The target is a DNA-binding MarR family transcriptional regulator from Actinomycetes, and the binder is a nanobody. The site poses a mixed problem. Helices present arginines and a lysine close to glutamates, with greasy isoleucine, leucine and methionine side chains between them, and small alanine and serine residues lie at one edge. A binder has to bury the greasy part without stranding the charges. Everything here, structures and changes in binding alike, is computed; nothing has been measured, and whether any of these designs really binds is unknown.

Target: MTSDHAVPLSKTDFEELARFRFGIRRYLRFSEETVRKRGLTSQQYQLMLALKGYPGKDWATIQELAGRLQLRHHSVVELVNRATDRALVRREPDPADARVARVVLTASGDEILEELSEMHRDELKLIASEFRLPALGT
Starting nanobody: QVQLQESGGGLVQAGGSLRLSCAASGTKFDPLYMGWYRQAPGKEREFVATINIIGGTKYADSVKGRFTISRDNAKNTVYLQMNSLKPEDTAVYYCAVAQSRREKTEYWGQGTQVTVSS

This is the structural model for those sequences.
Amino acid sequence: MTSDHAVPLSKTDFEELARFRFGIRRYLRFSEETVRKRGLTSQQYQLMLALKGYPGKDWATIQELAGRLQLRHHSVVELVNRATDRALVRREPDPADARVARVVLTASGDEILEELSEMHRDELKLIASEFRLPALGT
Amino acid sequence: QVQLQESGGGLVQAGGSLRLSCAASGTKFDPLYMGWYRQAPGKEREFVATINIIGGTKYADSVKGRFTISRDNAKNTVYLQMNSLKPEDTAVYYCAVAQSRREKTEYWGQGTQVTVSS
Repeated sequence: MTSDHAVPLSKTDFEELARFRFGIRRYLRFSEETVRKRGLTSQQYQLMLALKGYPGKDWATIQELAGRLQLRHHSVVELVNRATDRALVRREPDPADARVARVVLTASGDEILEELSEMHRDELKLIASEFRLPALGT
Repeated sequence: QVQLQESGGGLVQAGGSLRLSCAASGTKFDPLYMGWYRQAPGKEREFVATINIIGGTKYADSVKGRFTISRDNAKNTVYLQMNSLKPEDTAVYYCAVAQSRREKTEYWGQGTQVTVSS
């Protein structure tokens, strides 16, 4: 008669899981629509945010960006090239190894990211309760 | 290539209003910045206003509170609403597009004359 498993999830636990997933989807849809309406791609926004918010520094390599964005290396190369053509980002040589390129925001990219981030902050304030972590049986 | 076409200039009495428009055309062109400059006779071209792709604006001090820049990204068109016009606003107004706020503009329009009479 003994069971070696956790207490079953309640109706409330499922409601919290569903709410959390809905909140994530609502935020991502807002972000995609907001960015698209303003003539940028969602990936261009995500690239700029990953650079500005990169842990411990404000530049990244293609390989580091591929990990953060969860994209293949060649896809990140193409994304960086397109963002460079729009003057949102640029490459500069790594001081320790000139064959390695650092990707950095331009002044234009930084300005545009700041303004987009303010719009996202305003939406997050509106939907903040959707992101409360589910307690899940505690 | 990018082509810029201004419209909406003309003669107006002091205190009046005009609305300038500039449509940008060209394949795969989505400028981060659109703006207006002006040049009075015998003077250098001067900055009037810019707007970035997400709506952030910047104005010359001489026009703040009187002029409003806006853009329609779907039409690649920039507008300049000019209110409370003064004789010193008389100039040829140029539309410009660029990928930075720097003074060096990638493309210019041909200009439209604005004349403000007293």

Residues are numbered sequentially along each chain, not by an antibody scheme. In the starting model, CDR2 carries the greasy contact: binder Ile54 sits against target Arg38, Ile112, Glu115 and Leu116. In CDR1, Leu32 covers Arg86, Leu88 and Ile112, while Tyr33 meets Ser108 and Glu111. In CDR3, Arg101 forms a salt bridge with Glu111. This design is the first template.

## Y33I/S100Y

This mutant swaps a CDR1 tyrosine for isoleucine and a CDR3 serine for tyrosine. Its predicted binding strength seems far lower than the template's, so the template stays. Tyr33 had packed on target Ser108 and Glu111 and hydrogen-bonded to Glu111; Ser100 only grazed Ser108. The model finds no dependable placement for the pair. Isoleucine cannot make tyrosine's hydrogen bond, which may contribute, but the two swaps cannot be separated.

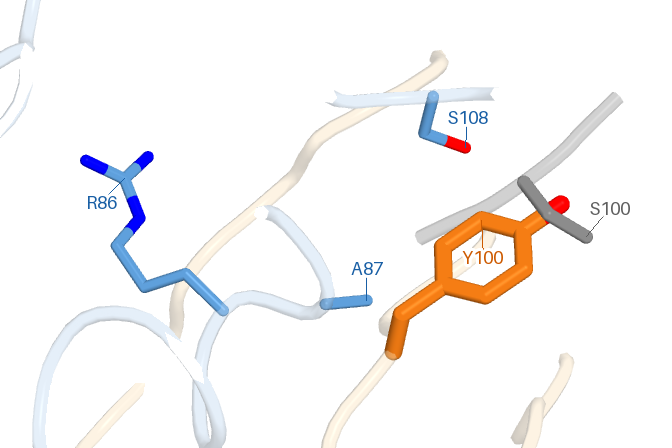
S100Y in close-up, with the old side chain gray, the new one orange and target Arg86, Ala87 and Ser108 blue; the variant is laid onto the earlier design's pose. The close-ups each come from a single predicted structure, whose polar contacts are dashed; the text follows the consensus of the predictions, so the two can differ.

## I54V

Here a single CDR2 isoleucine becomes valine. Versus the template, the I54V mutant is probably a much weaker binder, by prediction, and it is not carried forward. Ile54 had filled the space among target Arg38, Ile112, Glu115 and Leu116; with valine, the modelled complex loses its confident arrangement. Valine is one methylene shorter, so a likely reason is poorer filling of this greasy spot.

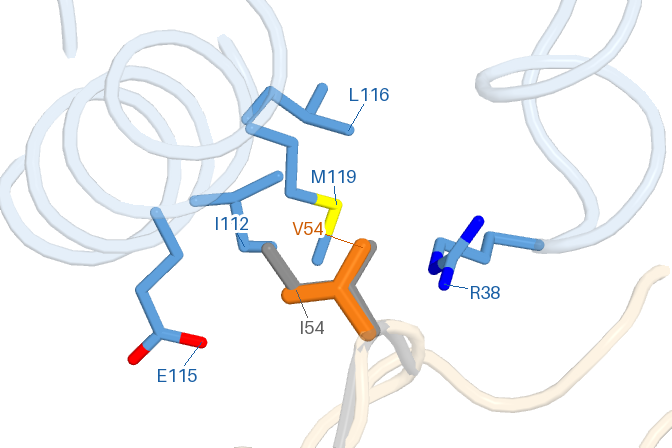
I54V, laid onto the earlier design's pose, with target Arg38, Ile112, Glu115, Leu116 and Met119.

## D30W

This swap puts tryptophan in place of a CDR1 aspartate. Looking at D30W, the predicted binding verdict is favorable, and the mutant becomes the new template. Residue 30 keeps its backbone hydrogen bond to target Arg86, and the new side chain also packs on Arg38 and Gly39. Phe29 now reaches Arg86 and Ile53 reaches Ile112, though Arg101 gives up its salt bridge with Glu111. A broad aromatic probably suits this arginine-rich edge better than a small acid that makes no side-chain contact there.

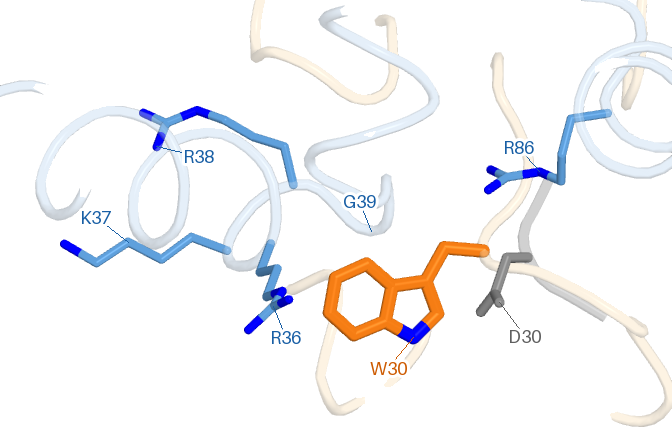
D30W beside target Arg36, Lys37, Arg38, Gly39 and Arg86.

## F29I/N52W

Phe29 in CDR1 becomes isoleucine, and Asn52 in CDR2 becomes tryptophan. Binding strength for this mutant seems far lower than for the template, as modelled, and the template is unchanged. Phe29 had packed on target Arg86, and Asn52 had hydrogen-bonded to Glu115. Neither contact can be relied on in the new model. Tryptophan is much bulkier than asparagine and may not fit beside Glu115, but losing the aromatic at 29 could matter as much.

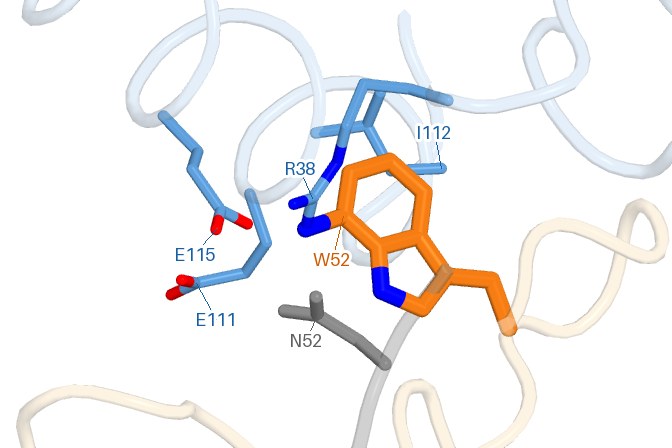
N52W near target Arg38, Glu111, Ile112 and Glu115.

## W30N/Y33S

Two CDR1 aromatics are replaced by small polar residues. Versus the template, the W30N/Y33S mutant is probably a much weaker binder, by prediction, so the template stays. Trp30 had covered target Arg38 and Gly39, while Tyr33 had packed on Ser108 and Glu111 and hydrogen-bonded to both. The computed pose is now uncertain. Both swaps remove aromatic surface, a plausible shared cause, though the result cannot be divided between them.

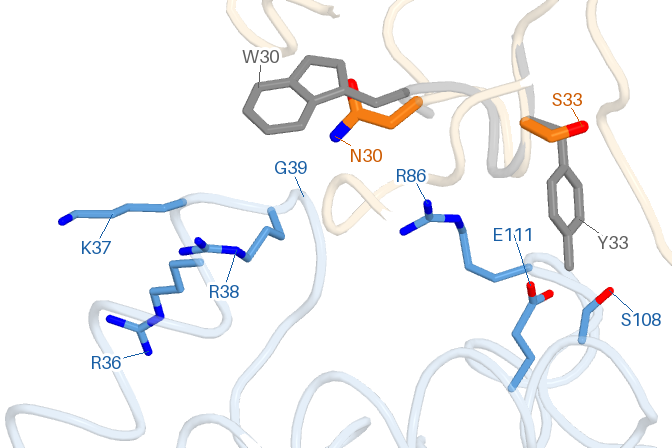
W30N and Y33S, laid onto the earlier design's pose, with target Arg36, Lys37, Arg38, Gly39, Arg86, Ser108 and Glu111.

## I53V/I54A

Both neighboring CDR2 isoleucines are trimmed, one to valine and the other to alanine. Looking at I53V/I54A, the predicted binding verdict is strongly unfavorable, and the template is kept. Ile53 had packed on target Arg38 and Ile112; Ile54 had covered those two plus Glu115, Leu116 and Met119. No trustworthy arrangement replaces them. Lost greasy volume is the likely reason, in keeping with I54V, but the share due to I53V is unknown.

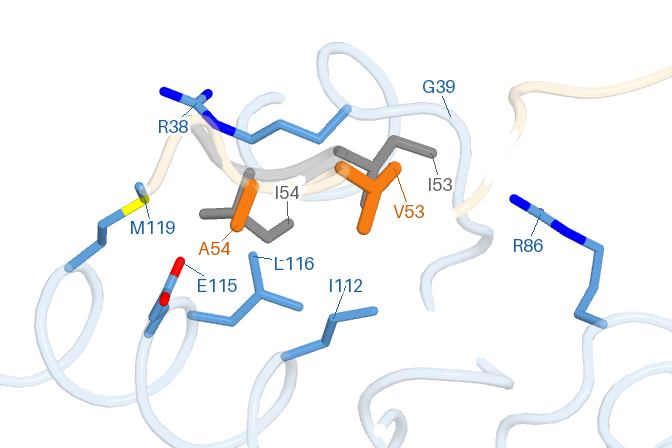
I53V and I54A, laid onto the earlier design's pose, with target Arg38, Gly39, Arg86, Ile112, Glu115, Leu116 and Met119.

## R101D/R102P

Two adjacent CDR3 arginines become aspartate and proline. Binding strength for this mutant seems higher than for the template, by prediction, and it becomes the new template. Arg101 had made little contact, while Arg102 had formed a salt bridge with target Glu111. Now Asp101 makes a backbone hydrogen bond to Ser108, and Pro102 packs on Ala107 and Ser108. Binder Lys58 takes over the salt bridge with Glu111. Compact residues may sit more closely against this small-residue edge, though neither swap can be credited alone.

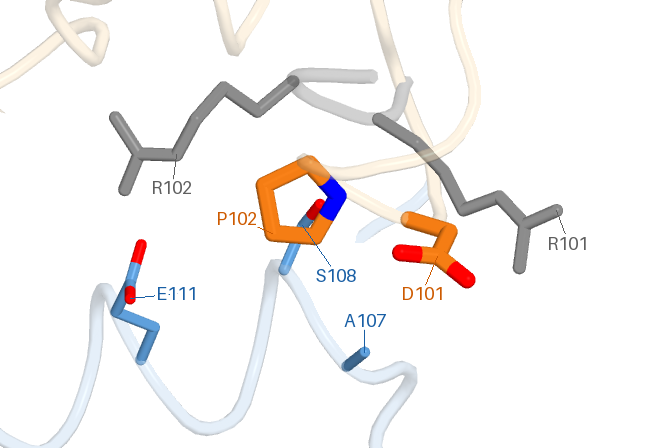
R101D and R102P beside target Ala107, Ser108 and Glu111.

## F29L/S100F

Phe29 becomes leucine and Ser100 becomes phenylalanine. Versus the template, the F29L/S100F mutant is probably a much weaker binder, as computed, and it is set aside. Phe29 had packed on target Asp85 and Arg86. Ser100 had packed on Thr106 and made backbone hydrogen bonds to Ala107 and Ser108. The model cannot place either replacement with confidence. Phenylalanine may be too large for the close approach at 100, but the loss of the aromatic at 29 is tangled up with it.

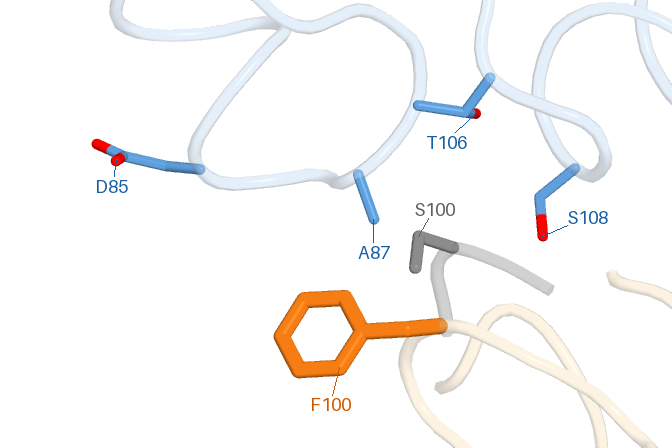
S100F near target Asp85, Ala87, Thr106 and Ser108.

## I54P/D101G

Ile54 becomes proline, and Asp101 becomes glycine. Looking at I54P/D101G, the predicted binding verdict is strongly unfavorable; the template remains. This time the edited positions keep most of their contacts: Pro54 still touches target Arg38, Ile112, Glu115 and Leu116, and Gly101 still makes its backbone hydrogen bond to Ser108. What disappears is next door, where Ser100 loses its packing on Thr106 and its backbone pairing with Ala107 and Ser108. Glycine's flexibility may loosen that stretch, but the contacts do not fully explain so large a drop.

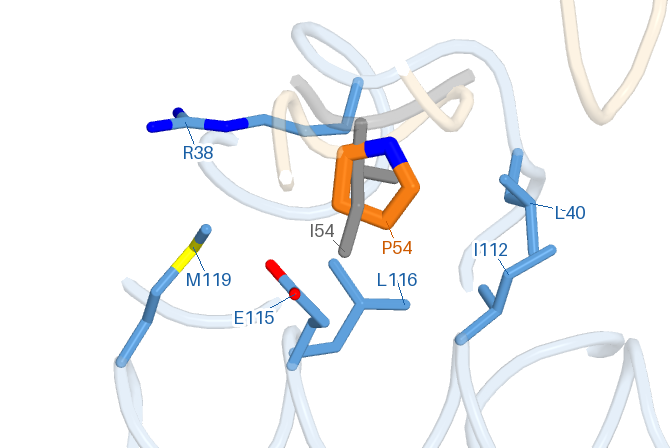
I54P with target Arg38, Leu40, Ile112, Glu115, Leu116 and Met119.

## I53G/K58T

In CDR2, Ile53 becomes glycine and Lys58 becomes threonine. Binding strength for this mutant seems far lower than for the template, by prediction, so nothing carries forward. Ile53 had only light contact with target Arg38, Gly39, Arg86 and Ile112, whereas Lys58 had held a salt bridge with Glu111. The modelled interface is no longer settled. Threonine has no charge to pair with Glu111, a probable contributor, though the glycine swap may add to the damage.

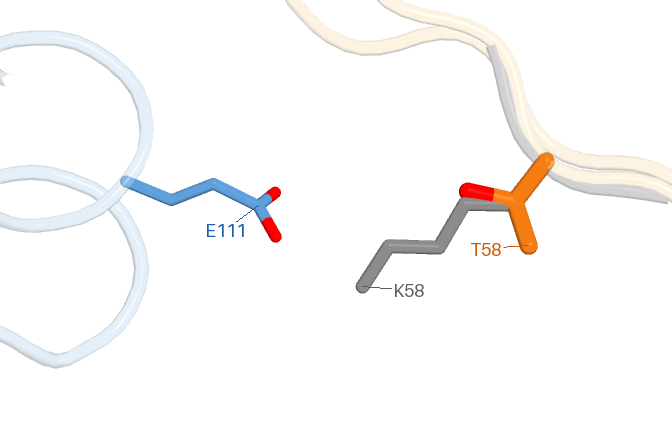
K58T, laid onto the earlier design's pose, with target Glu111.

## I53F/S100Q

Ile53 becomes phenylalanine, and Ser100 becomes glutamine. Versus the template, the I53F/S100Q mutant is probably a much weaker binder, by prediction, and the template holds. Ile53 had sat lightly near target Arg38, Gly39, Arg86 and Ile112, with Ser100 held close to Thr106, Ala107 and Ser108. Neither new residue gets a reliable position. Both are larger than what they replace, so crowding is a reasonable guess, without saying at which position.

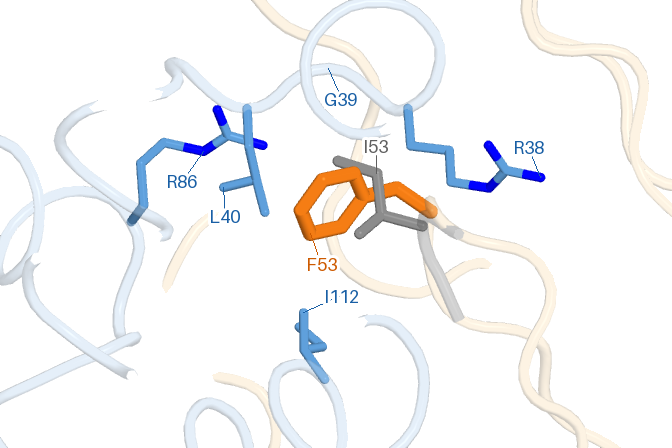
I53F with target Arg38, Gly39, Leu40, Arg86 and Ile112.

## Y33F/N52S

Tyr33 loses its hydroxyl to become phenylalanine, and Asn52 becomes serine. Looking at Y33F/N52S, the predicted binding verdict is favorable, and this is the new template. Tyr33's hydrogen bond to target Glu111 goes, but Phe33 keeps the packing on Ser108 and Glu111 and adds Ile112. Ser52 retains the hydrogen bond to Glu115. Phenylalanine's less polar ring probably suits the neighboring isoleucine, though the two swaps are untested apart.

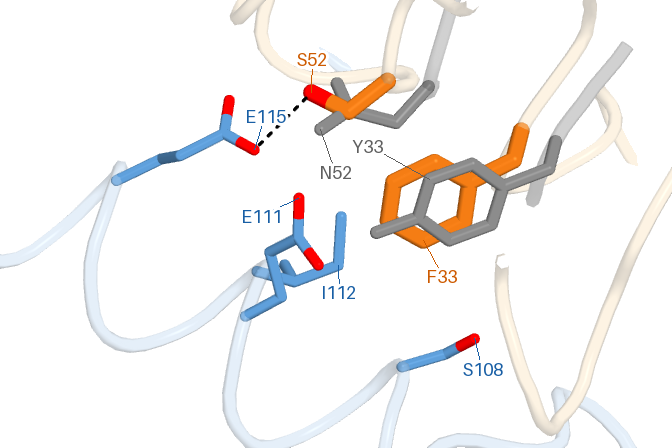
Y33F and N52S beside target Ser108, Glu111, Ile112 and Glu115.

## F29D/G55R

Phe29 becomes aspartate, and Gly55 in CDR2 becomes arginine. Binding strength for this mutant seems far lower than for the template, as modelled, and the template stays. Phe29 had packed on target Asp85 and Arg86; Gly55 had come only loosely near Glu115. The predicted pose loses its certainty. Aspartate removes the aromatic surface and places a negative charge near Asp85, a likely problem, but the bulky arginine at 55 may also be to blame.

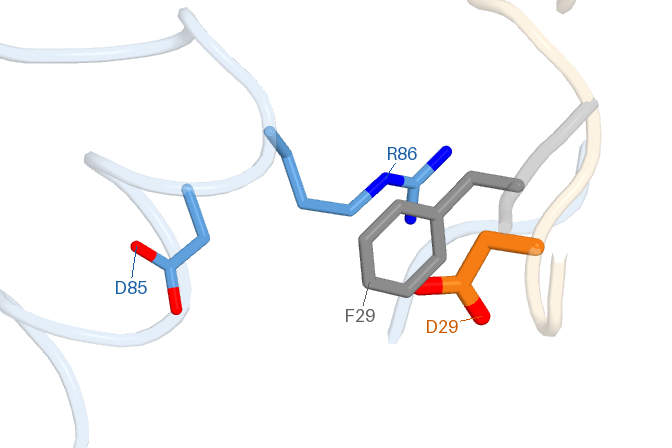
F29D near target Asp85 and Arg86.

## T57A

A single CDR2 threonine becomes alanine. Versus the template, the T57A mutant is probably an equally good binder, by prediction, and the template is not replaced. Residue 57 has no steady contact with the target before or after the swap, so a small change in side chain there has little to disturb.

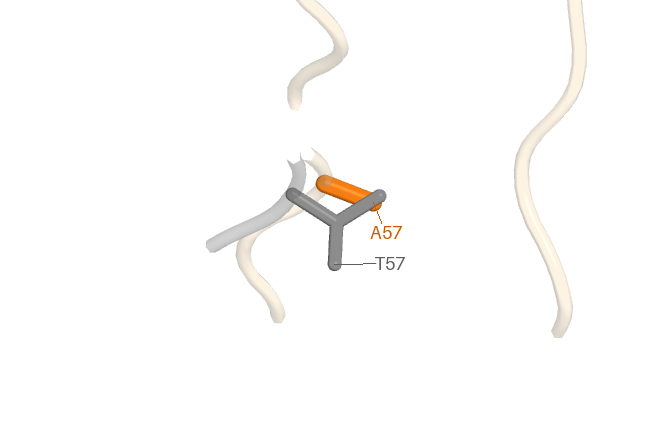
T57A, where no target residue lies close enough to be drawn.

## D101R

Asp101 in CDR3 becomes arginine. Looking at D101R, the predicted binding verdict is strongly unfavorable, and the template is retained. Asp101 had packed on target Ala107 and made a backbone hydrogen bond to Ser108; with arginine, the model has no firm placement. The longer side chain may crowd this close contact. That inference belongs to the present loop with Pro102, since the starting design carried arginine here.

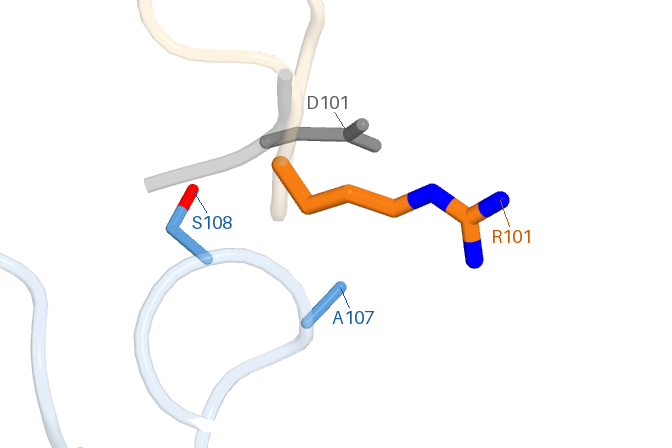
D101R with target Ala107 and Ser108.

## What this site wants from a binder

The overall best is the Y33F/N52S mutant, which also carries D30W, R101D and R102P. It is predicted to bind far better than the starting design.

Final nanobody: QVQLQESGGGLVQAGGSLRLSCAASGTKFWPLFMGWYRQAPGKEREFVATISIIGGTKYADSVKGRFTISRDNAKNTVYLQMNSLKPEDTAVYYCAVAQSDPEKTEYWGQGTQVTVSS

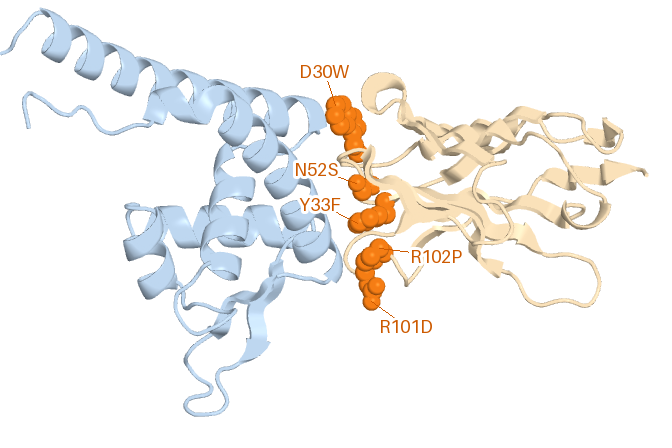
The whole final complex, with the target pale blue, the binder pale orange and the side chains that differ from the start shown as orange spheres.

The predictions favor a greasy center with polar contacts around it. Position 54 is the clearest case: isoleucine fits among target Arg38, Ile112, Glu115 and Leu116, and even valine alone is heavily penalized. Isoleucine also looks best at 53, though every alternative there came with another swap.

In CDR1, tryptophan at 30 is favored on its own evidence, over Arg38 and Gly39. An aromatic at 33 is favored too, and phenylalanine does well without tyrosine's hydroxyl. Phenylalanine at 29 should probably stay, since isoleucine, leucine and aspartate all appear in poor combinations.

Around the center, a small polar residue at 52 can serve Glu115, and lysine at 58 can pair with Glu111. In CDR3, the predictions favor compact residues against Thr106, Ala107 and Ser108: serine at 100, aspartate at 101 and proline at 102. Avoid arginine at 101 in this loop, and be wary of large side chains at 100, where the evidence is always shared with a second swap. Position 57 tolerates alanine and is a poor place to look for gains.